Mutational analysis of a nanobody designed against a DUF427 domain-containing protein

Target, a DUF427 domain-containing protein: MPKAIWNGAVLAESDKCEIVENNYYFPPDAIKREFFKDSSTHTTCGWKGVASYYSVEVDGQVNKDAAWYYPTPKDAAKNIAGYIAFWKGVKVEA

Starting nanobody, numbered sequentially along the chain: QVQLQESGGGLVQAGGSLRLSCAASGNISGINTMGWYRQAPGKERELVAGIANDGQTFYADSVKGRFTISRDNAKNTVYLQMNSLKPEDTAVYYCAVDRRVHPGGPWTEVYWGQGTQVTVSS

Folding the sequences together gives this model.
């Protein structure tokens, strides 16, 4: 079962991930919200649309913008609307 | 930094077929998704099809079942096989590649070809 792990904490775990461009996208109900902080950062992917971000905080340590999601993706990415993916040292174990 | 060379457009009768090709060169490391967009006169540019480096494909609903995208990673080339062409497929077709700005992240830069005209007559 895929898990996202950072700084000793399991941030997300699900057997219902979507895999897009070699990234595991976790359903929004699969993340442990206490570790996630809103971010004002936005970036654009040409075909998926505008990504929003969360920072991840574990035991007082912050990994800024370590997670992203598409709240309103373009049509070709509608299967991952609201799903969360990770980078910046967050380990995803399948 | 990425150069795109498109070929394969032209004039074809309705029901016919065309195959578009696009070869990427230059700074090709970090290219993730290659694809095709089209723009008809007076309309916005729209996605037609894309293919990721892992082979995952996606298509606009209007072309599903008629168009097939493929890529040859050794040649950095993407192909669009267009079958059962209709007059409404008439447009300039643009090759596009997404290059990741940061490894592992979602932010991409898009590079565009010059476009190739596809005209489908009745």
């Amino acid at each position: 079962m895929p898990k996202a792990i950072w700084n000793g904490a399991v941030l997300a775990e699900s057997d219902k991930c979507e895999i897009v461009e070699n990234n595991y996208y976790f359903p929004p109900d699969a993340i442990k919200r206490e570790f996630f902080k809103d971010s004002s950062t936005h970036t654009t992917c040409g075909w998926k649309g505008v990504a929003s971000y969360y920072s991840v905080e574990v035991d007082g340590q912050v990994n800024k913008d370590a997670a992203w999601y598409y709240p309103t993706p373009k049509d070709a990415a509608k299967n991952i609307a609201g799903y969360i993916a990770f980078w910046k040292g967050v380990k995803v174990e399948a | 930094q990425v150069q795109l060379q498109e070929s394969g457009g032209g004039l074809v009768q309705a029901g016919g077929s065309l195959r578009l090709s696009c070869a990427a060169s230059g700074n090709i490391s970090g290219i993730n998704t290659m694809g095709w967009y089209r723009q008809a006169p007076g309309k916005e540019r729209e996605l037609v099809a894309g293919i990721a480096n892992d082979g995952q494909t996606f298509y606009a609903d209007s072309v599903k079942g008629r168009f097939t995208i493929s890529r040859d990673n050794a040649k950095n080339t993407v192909y669009l096989q267009m079958n059962s062409l209709k007059p409404e497929d008439t447009a300039v077709y643009y090759c596009a590649v997404d290059r990741r700005v940061h490894p592992g992240g979602p932010w991409t830069e898009v590079y565009w070809g010059q476009g190739t005209q596809v005209t489908v007559s009745s």

All structures and binding effects described here are computed predictions, not measurements.

1. The nanobody mutation p.Phe58Pro removes a CDR2 ring that rests against target Trp47 and Ala76. It is predicted to impair binding severely relative to the parent, here the starting design. Proline keeps the Trp47 contact but loses Ala76, and new contacts from nanobody framework residues Tyr37 and Leu47 apparently cannot compensate.

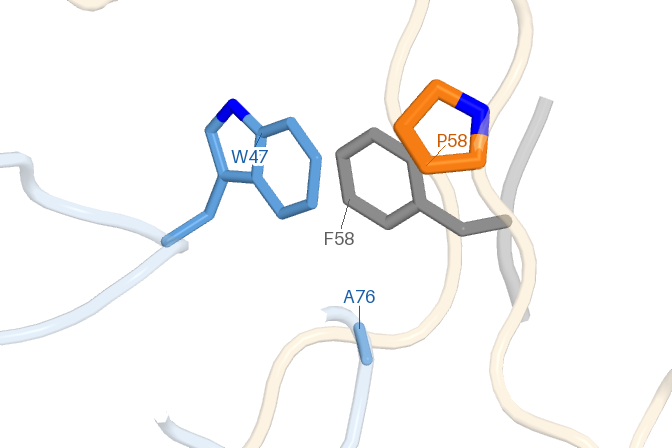
Close-up of p.Phe58Pro with target Trp47 and Ala76, showing the old side chain in gray, the new one in orange and target residues in blue. The close-ups each come from a single predicted structure, whose polar contacts are dashed; the discussion ignores those that don't recur across predictions.

2. In CDR3, p.Pro103Thr replaces a proline that only grazes target Trp87. The modelled interface deteriorates sharply. No reliable binding arrangement emerges, which suggests that proline's rigid ring matters for shaping the loop.

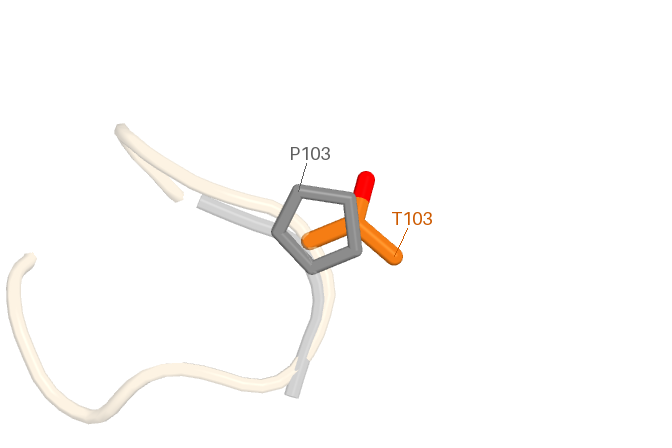
Close-up of p.Pro103Thr, with no target residue near enough to draw.

3. The mutation p.Gly104Tyr adds an aromatic ring to CDR3, where glycine lightly brushes target Asn23, Trp68 and Trp87. It is predicted to diminish binding greatly. The nanobody's placement becomes uncertain, perhaps because the loop has little room for a side chain here.

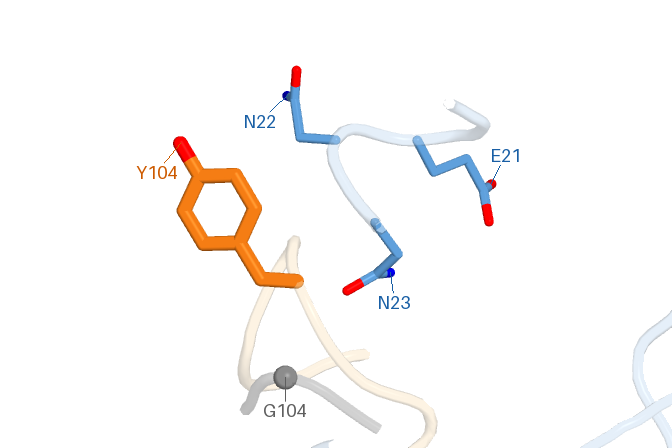
Close-up of p.Gly104Tyr with target Glu21, Asn22 and Asn23.

4. In CDR1, p.Thr33Glu replaces a threonine that hydrogen-bonds to target Glu21 and Trp47 and lies against the latter. The step is predicted to destabilize the complex strongly. New contacts cannot be assigned reliably, but a longer, negatively charged side chain probably disrupts those bonds and repels Glu21.

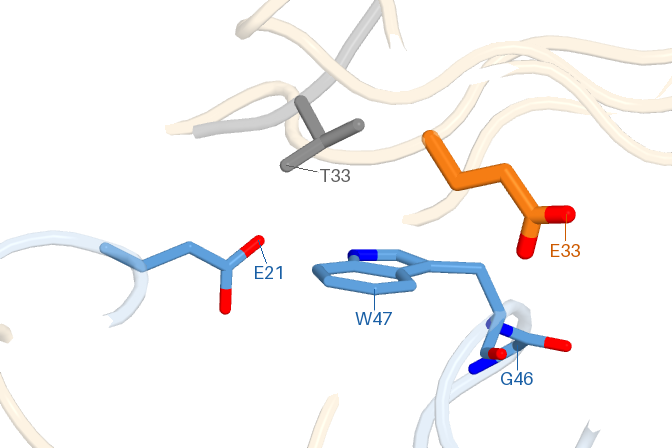
Close-up of p.Thr33Glu with target Glu21, Gly46 and Trp47.

5. The mutation p.Asp98Val removes a CDR3 carboxylate in marginal contact with target Cys45, Gly46 and Trp47. It is predicted to be very harmful. No dependable complex results, possibly because this target loop needs a polar partner and valine's side chain cannot form hydrogen bonds.

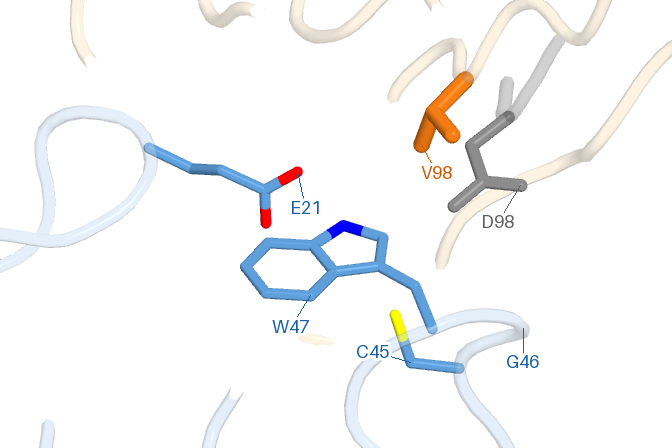
Close-up of p.Asp98Val with target Glu21, Cys45, Gly46 and Trp47.

6. With p.Gly104Thr, a small polar residue replaces the CDR3 glycine that skims target Asn23, Trp68 and Trp87. This is predicted to impair binding severely, and the bound geometry is unresolved. Since threonine and tyrosine fare alike, the position may depend on glycine's minimal size or the unusual backbone angles it allows.

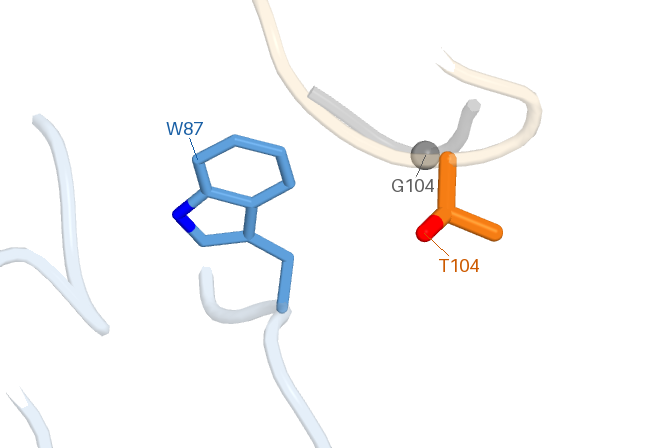
Close-up of p.Gly104Thr with target Trp87.

7. The mutation p.Thr108Asn alters a CDR3 residue that pairs backbone to backbone with target Thr44, leans on Cys45 and hydrogen-bonds to the Gly46 backbone. The modelled interface deteriorates greatly, leaving no trustworthy contacts to inspect. Threonine's branched side chain favors an extended backbone and may keep this segment aligned with the target loop.

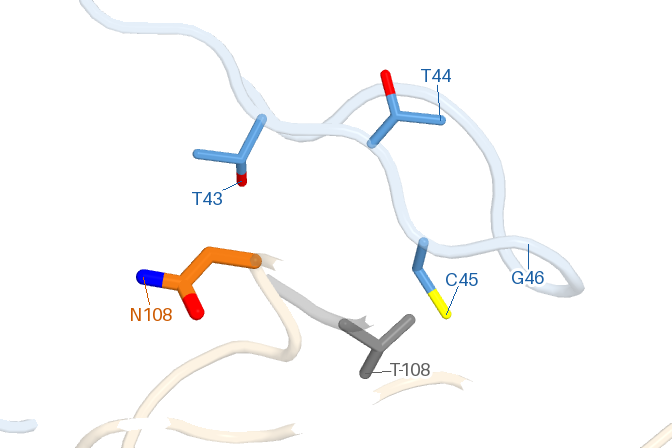
Close-up of p.Thr108Asn with target Thr43, Thr44, Cys45 and Gly46.

8. In CDR2, p.Phe58Val substitutes a smaller hydrophobic group for the ring touching target Trp47 and Ala76. It is predicted to destabilize the complex strongly. The nanobody has no well-defined placement, and valine, like proline, probably cannot reproduce the phenyl ring's fit.

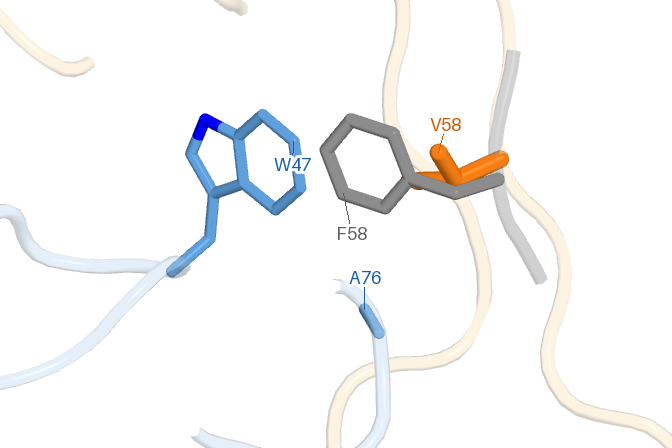
Close-up of p.Phe58Val with target Trp47 and Ala76.

9. The mutation p.Asn32Phe replaces a CDR1 asparagine that hydrogen-bonds to target Glu21. It is predicted to diminish binding sharply. The resulting structure is uncertain, but phenylalanine presumably forfeits the bond and sets a nonpolar ring beside a charged group.

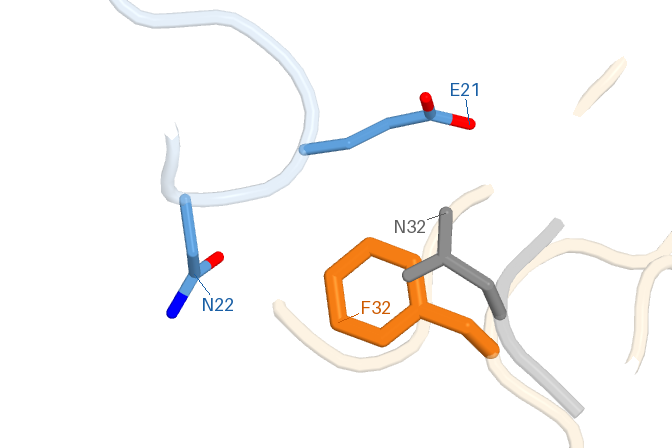
Close-up of p.Asn32Phe with target Glu21 and Asn22.

10. In CDR3, p.Pro106Val changes a proline nestled against Ala51, Tyr53 and Trp68 on the target's strands. The step is predicted to be very harmful and yields no credible bound arrangement. Valine is also hydrophobic, so proline's ring shape or backbone constraint is probably what suits this aromatic patch.

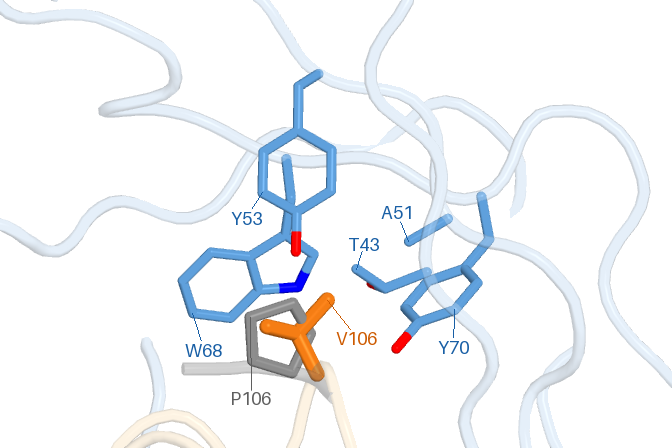
Close-up of p.Pro106Val with target Thr43, Ala51, Tyr53, Trp68 and Tyr70.

11. The mutation p.Gly105Asp introduces a charge at a CDR3 glycine that just reaches target Trp87. It is predicted to impair binding severely. No clear binding mode remains, perhaps because a side chain here crowds the aromatic surface or distorts the loop.

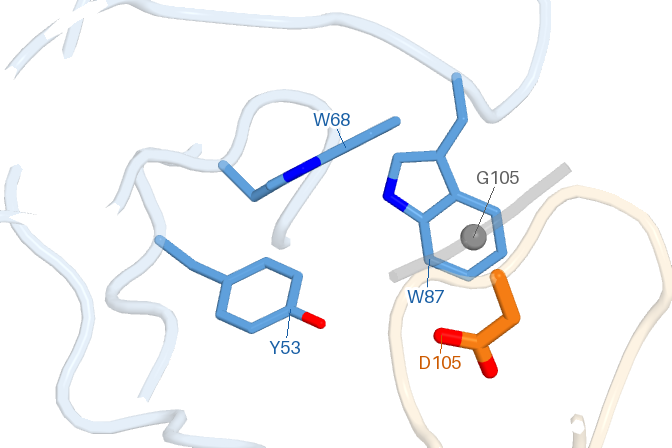
Close-up of p.Gly105Asp with target Tyr53, Trp68 and Trp87.

12. With p.Phe58Trp, a larger aromatic group replaces the CDR2 ring lying on target Trp47 and Ala76. The modelled interface deteriorates sharply. Tryptophan keeps both partners, and nanobody Leu47 and Pro106 gain contacts with target Trp47 and Trp87, respectively, while nanobody Asp54 loses target Asn22. These changes do not readily explain so large an effect, although the variants together suggest a specific fit for phenylalanine.

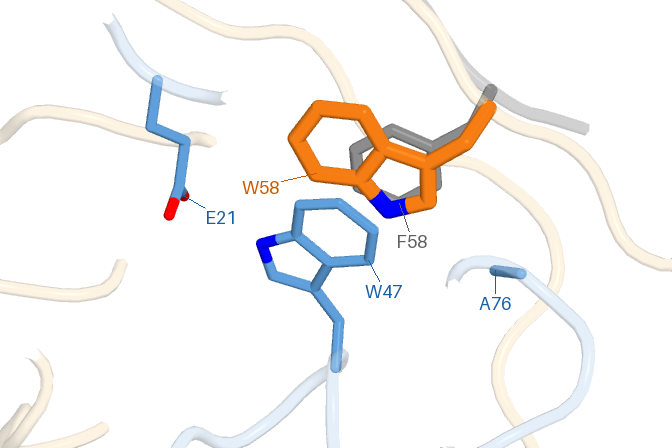
Close-up of p.Phe58Trp with target Glu21, Trp47 and Ala76.

13. The mutation p.Trp107Glu puts an acidic residue in place of a CDR3 tryptophan resting against target Thr43. It is predicted to improve binding, and this variant becomes the parent. Glutamate also rests against Thr43, so the contacts leave the gain unexplained. A charged group may suit this small polar neighbor better than a bulky ring does.

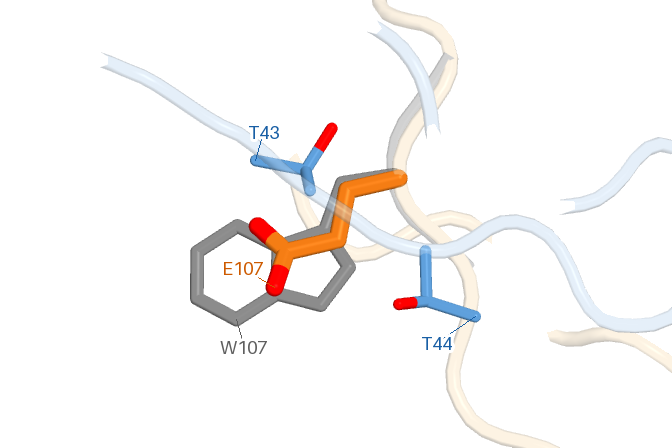
Close-up of p.Trp107Glu with target Thr43 and Thr44.

14. In CDR3, p.Pro106Ile replaces the proline, which in this parent sits against target Tyr53 and Trp68. The step is predicted to destabilize the complex strongly. Isoleucine retains those contacts, reaches target Trp87 and forms a backbone hydrogen bond to target Tyr70. The backbones of nanobody Gly104 and Gly105 also bond to target Asn23 and Lys48, respectively. Added contacts do not explain the decline, which may, as with valine, reflect the loss of proline's geometry.

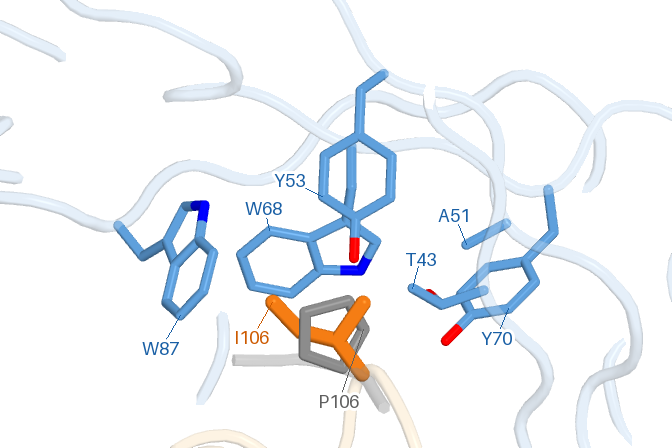
Close-up of p.Pro106Ile with target residues including Tyr53, Trp68, Tyr70 and Trp87.

15. The mutation p.Gly105Val adds a hydrophobic side chain to a CDR3 glycine that now grazes target Trp68 and Trp87. It is predicted to diminish binding greatly, and the nanobody cannot be placed reliably. Because aspartate behaves similarly, limited space or backbone strain is a likelier cause than polarity.

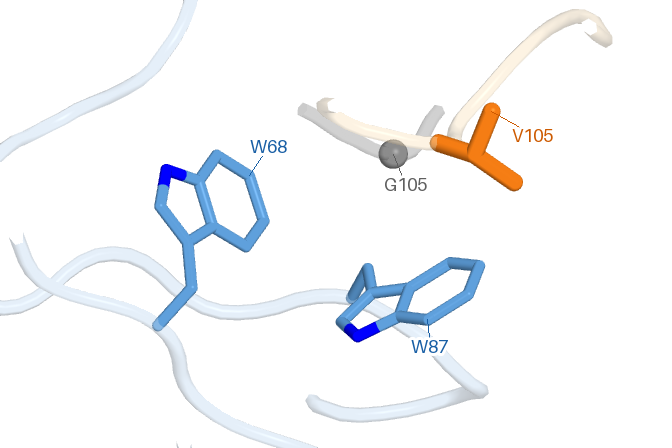
Close-up of p.Gly105Val with target Trp68 and Trp87.

16. With p.Asp98Glu, a methylene group lengthens the CDR3 acid that, in this parent, hydrogen-bonds to the backbone of target Gly46. The mutation is predicted to boost binding and is carried forward. Glutamate bonds to the backbone at both Gly46 and Trp47 and lies against Gly46, although nanobody Thr33 loses its packing with target Trp47. The extra reach probably positions the carboxylate, which valine lacks, better against this loop.

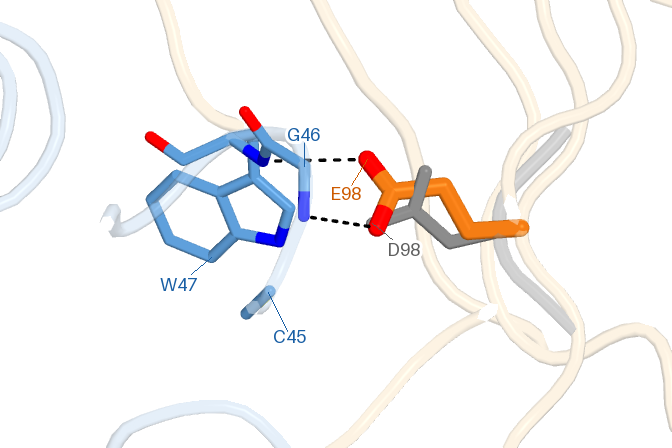
Close-up of p.Asp98Glu with target Cys45, Gly46 and Trp47.

17. In CDR2, p.Asp54Pro replaces an aspartate now in only faint contact with target Asn22. The modelled interface improves, and the mutation is kept. Proline settles against Asn22, while nanobody Thr33, Ala52 and Phe58 gain packing with target Trp47, Glu21 and Ala76, respectively. Nanobody Gln56 loses its hydrogen bond to the target Ile19 backbone, and nanobody Asp61 its salt bridge to target Lys78. Proline may hold CDR2 in a closer-fitting shape that outweighs these losses.

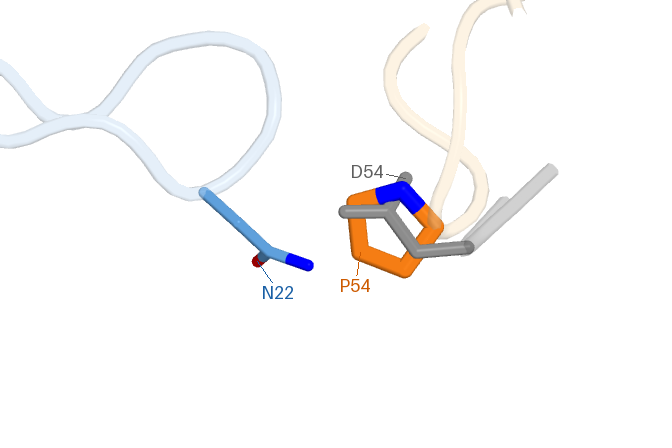
Close-up of p.Asp54Pro with target Asn22.

The best design, p.Asp54Pro + p.Asp98Glu + p.Trp107Glu, has a confidently modelled interface and is predicted to bind far better than the starting nanobody.

Final sequence: QVQLQESGGGLVQAGGSLRLSCAASGNISGINTMGWYRQAPGKERELVAGIANPGQTFYADSVKGRFTISRDNAKNTVYLQMNSLKPEDTAVYYCAVERRVHPGGPETEVYWGQGTQVTVSS

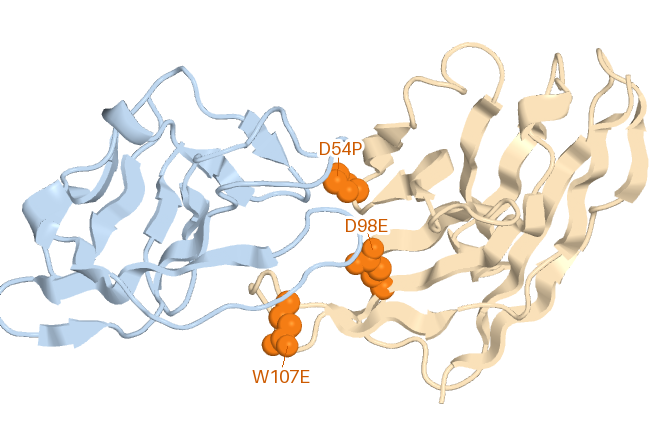
The whole final complex, with the target in pale blue, the nanobody in pale orange and the side chains that differ from the start as orange spheres.

The predictions favor a binder that offers hydrogen bonds to the backbone of the target loop from Thr44 to Trp47. Nanobody Glu98 and Thr108 provide them, assisted by framework Tyr37. Target Glu21 is well served by small, neutral polar partners, nanobody Asn32 and Thr33. Packing comes from nanobody Phe58 on target Trp47 and Ala76, Pro106 on target Tyr53 and Trp68, and the unvaried His102 on target Trp87. Proline is preferred to aspartate at nanobody position 54, beside target Asn22, and glutamate to tryptophan at 107, beside target Thr43.

In the nanobody, the predictions disfavor a nonpolar ring at 32, an acid at 33, valine at 98, asparagine at 108, and both smaller and larger replacements for Phe58. They also favor leaving the CDR3 segment Pro103-Gly104-Gly105-Pro106 intact, since every substitution tried there is predicted to be very harmful, even one that adds contacts.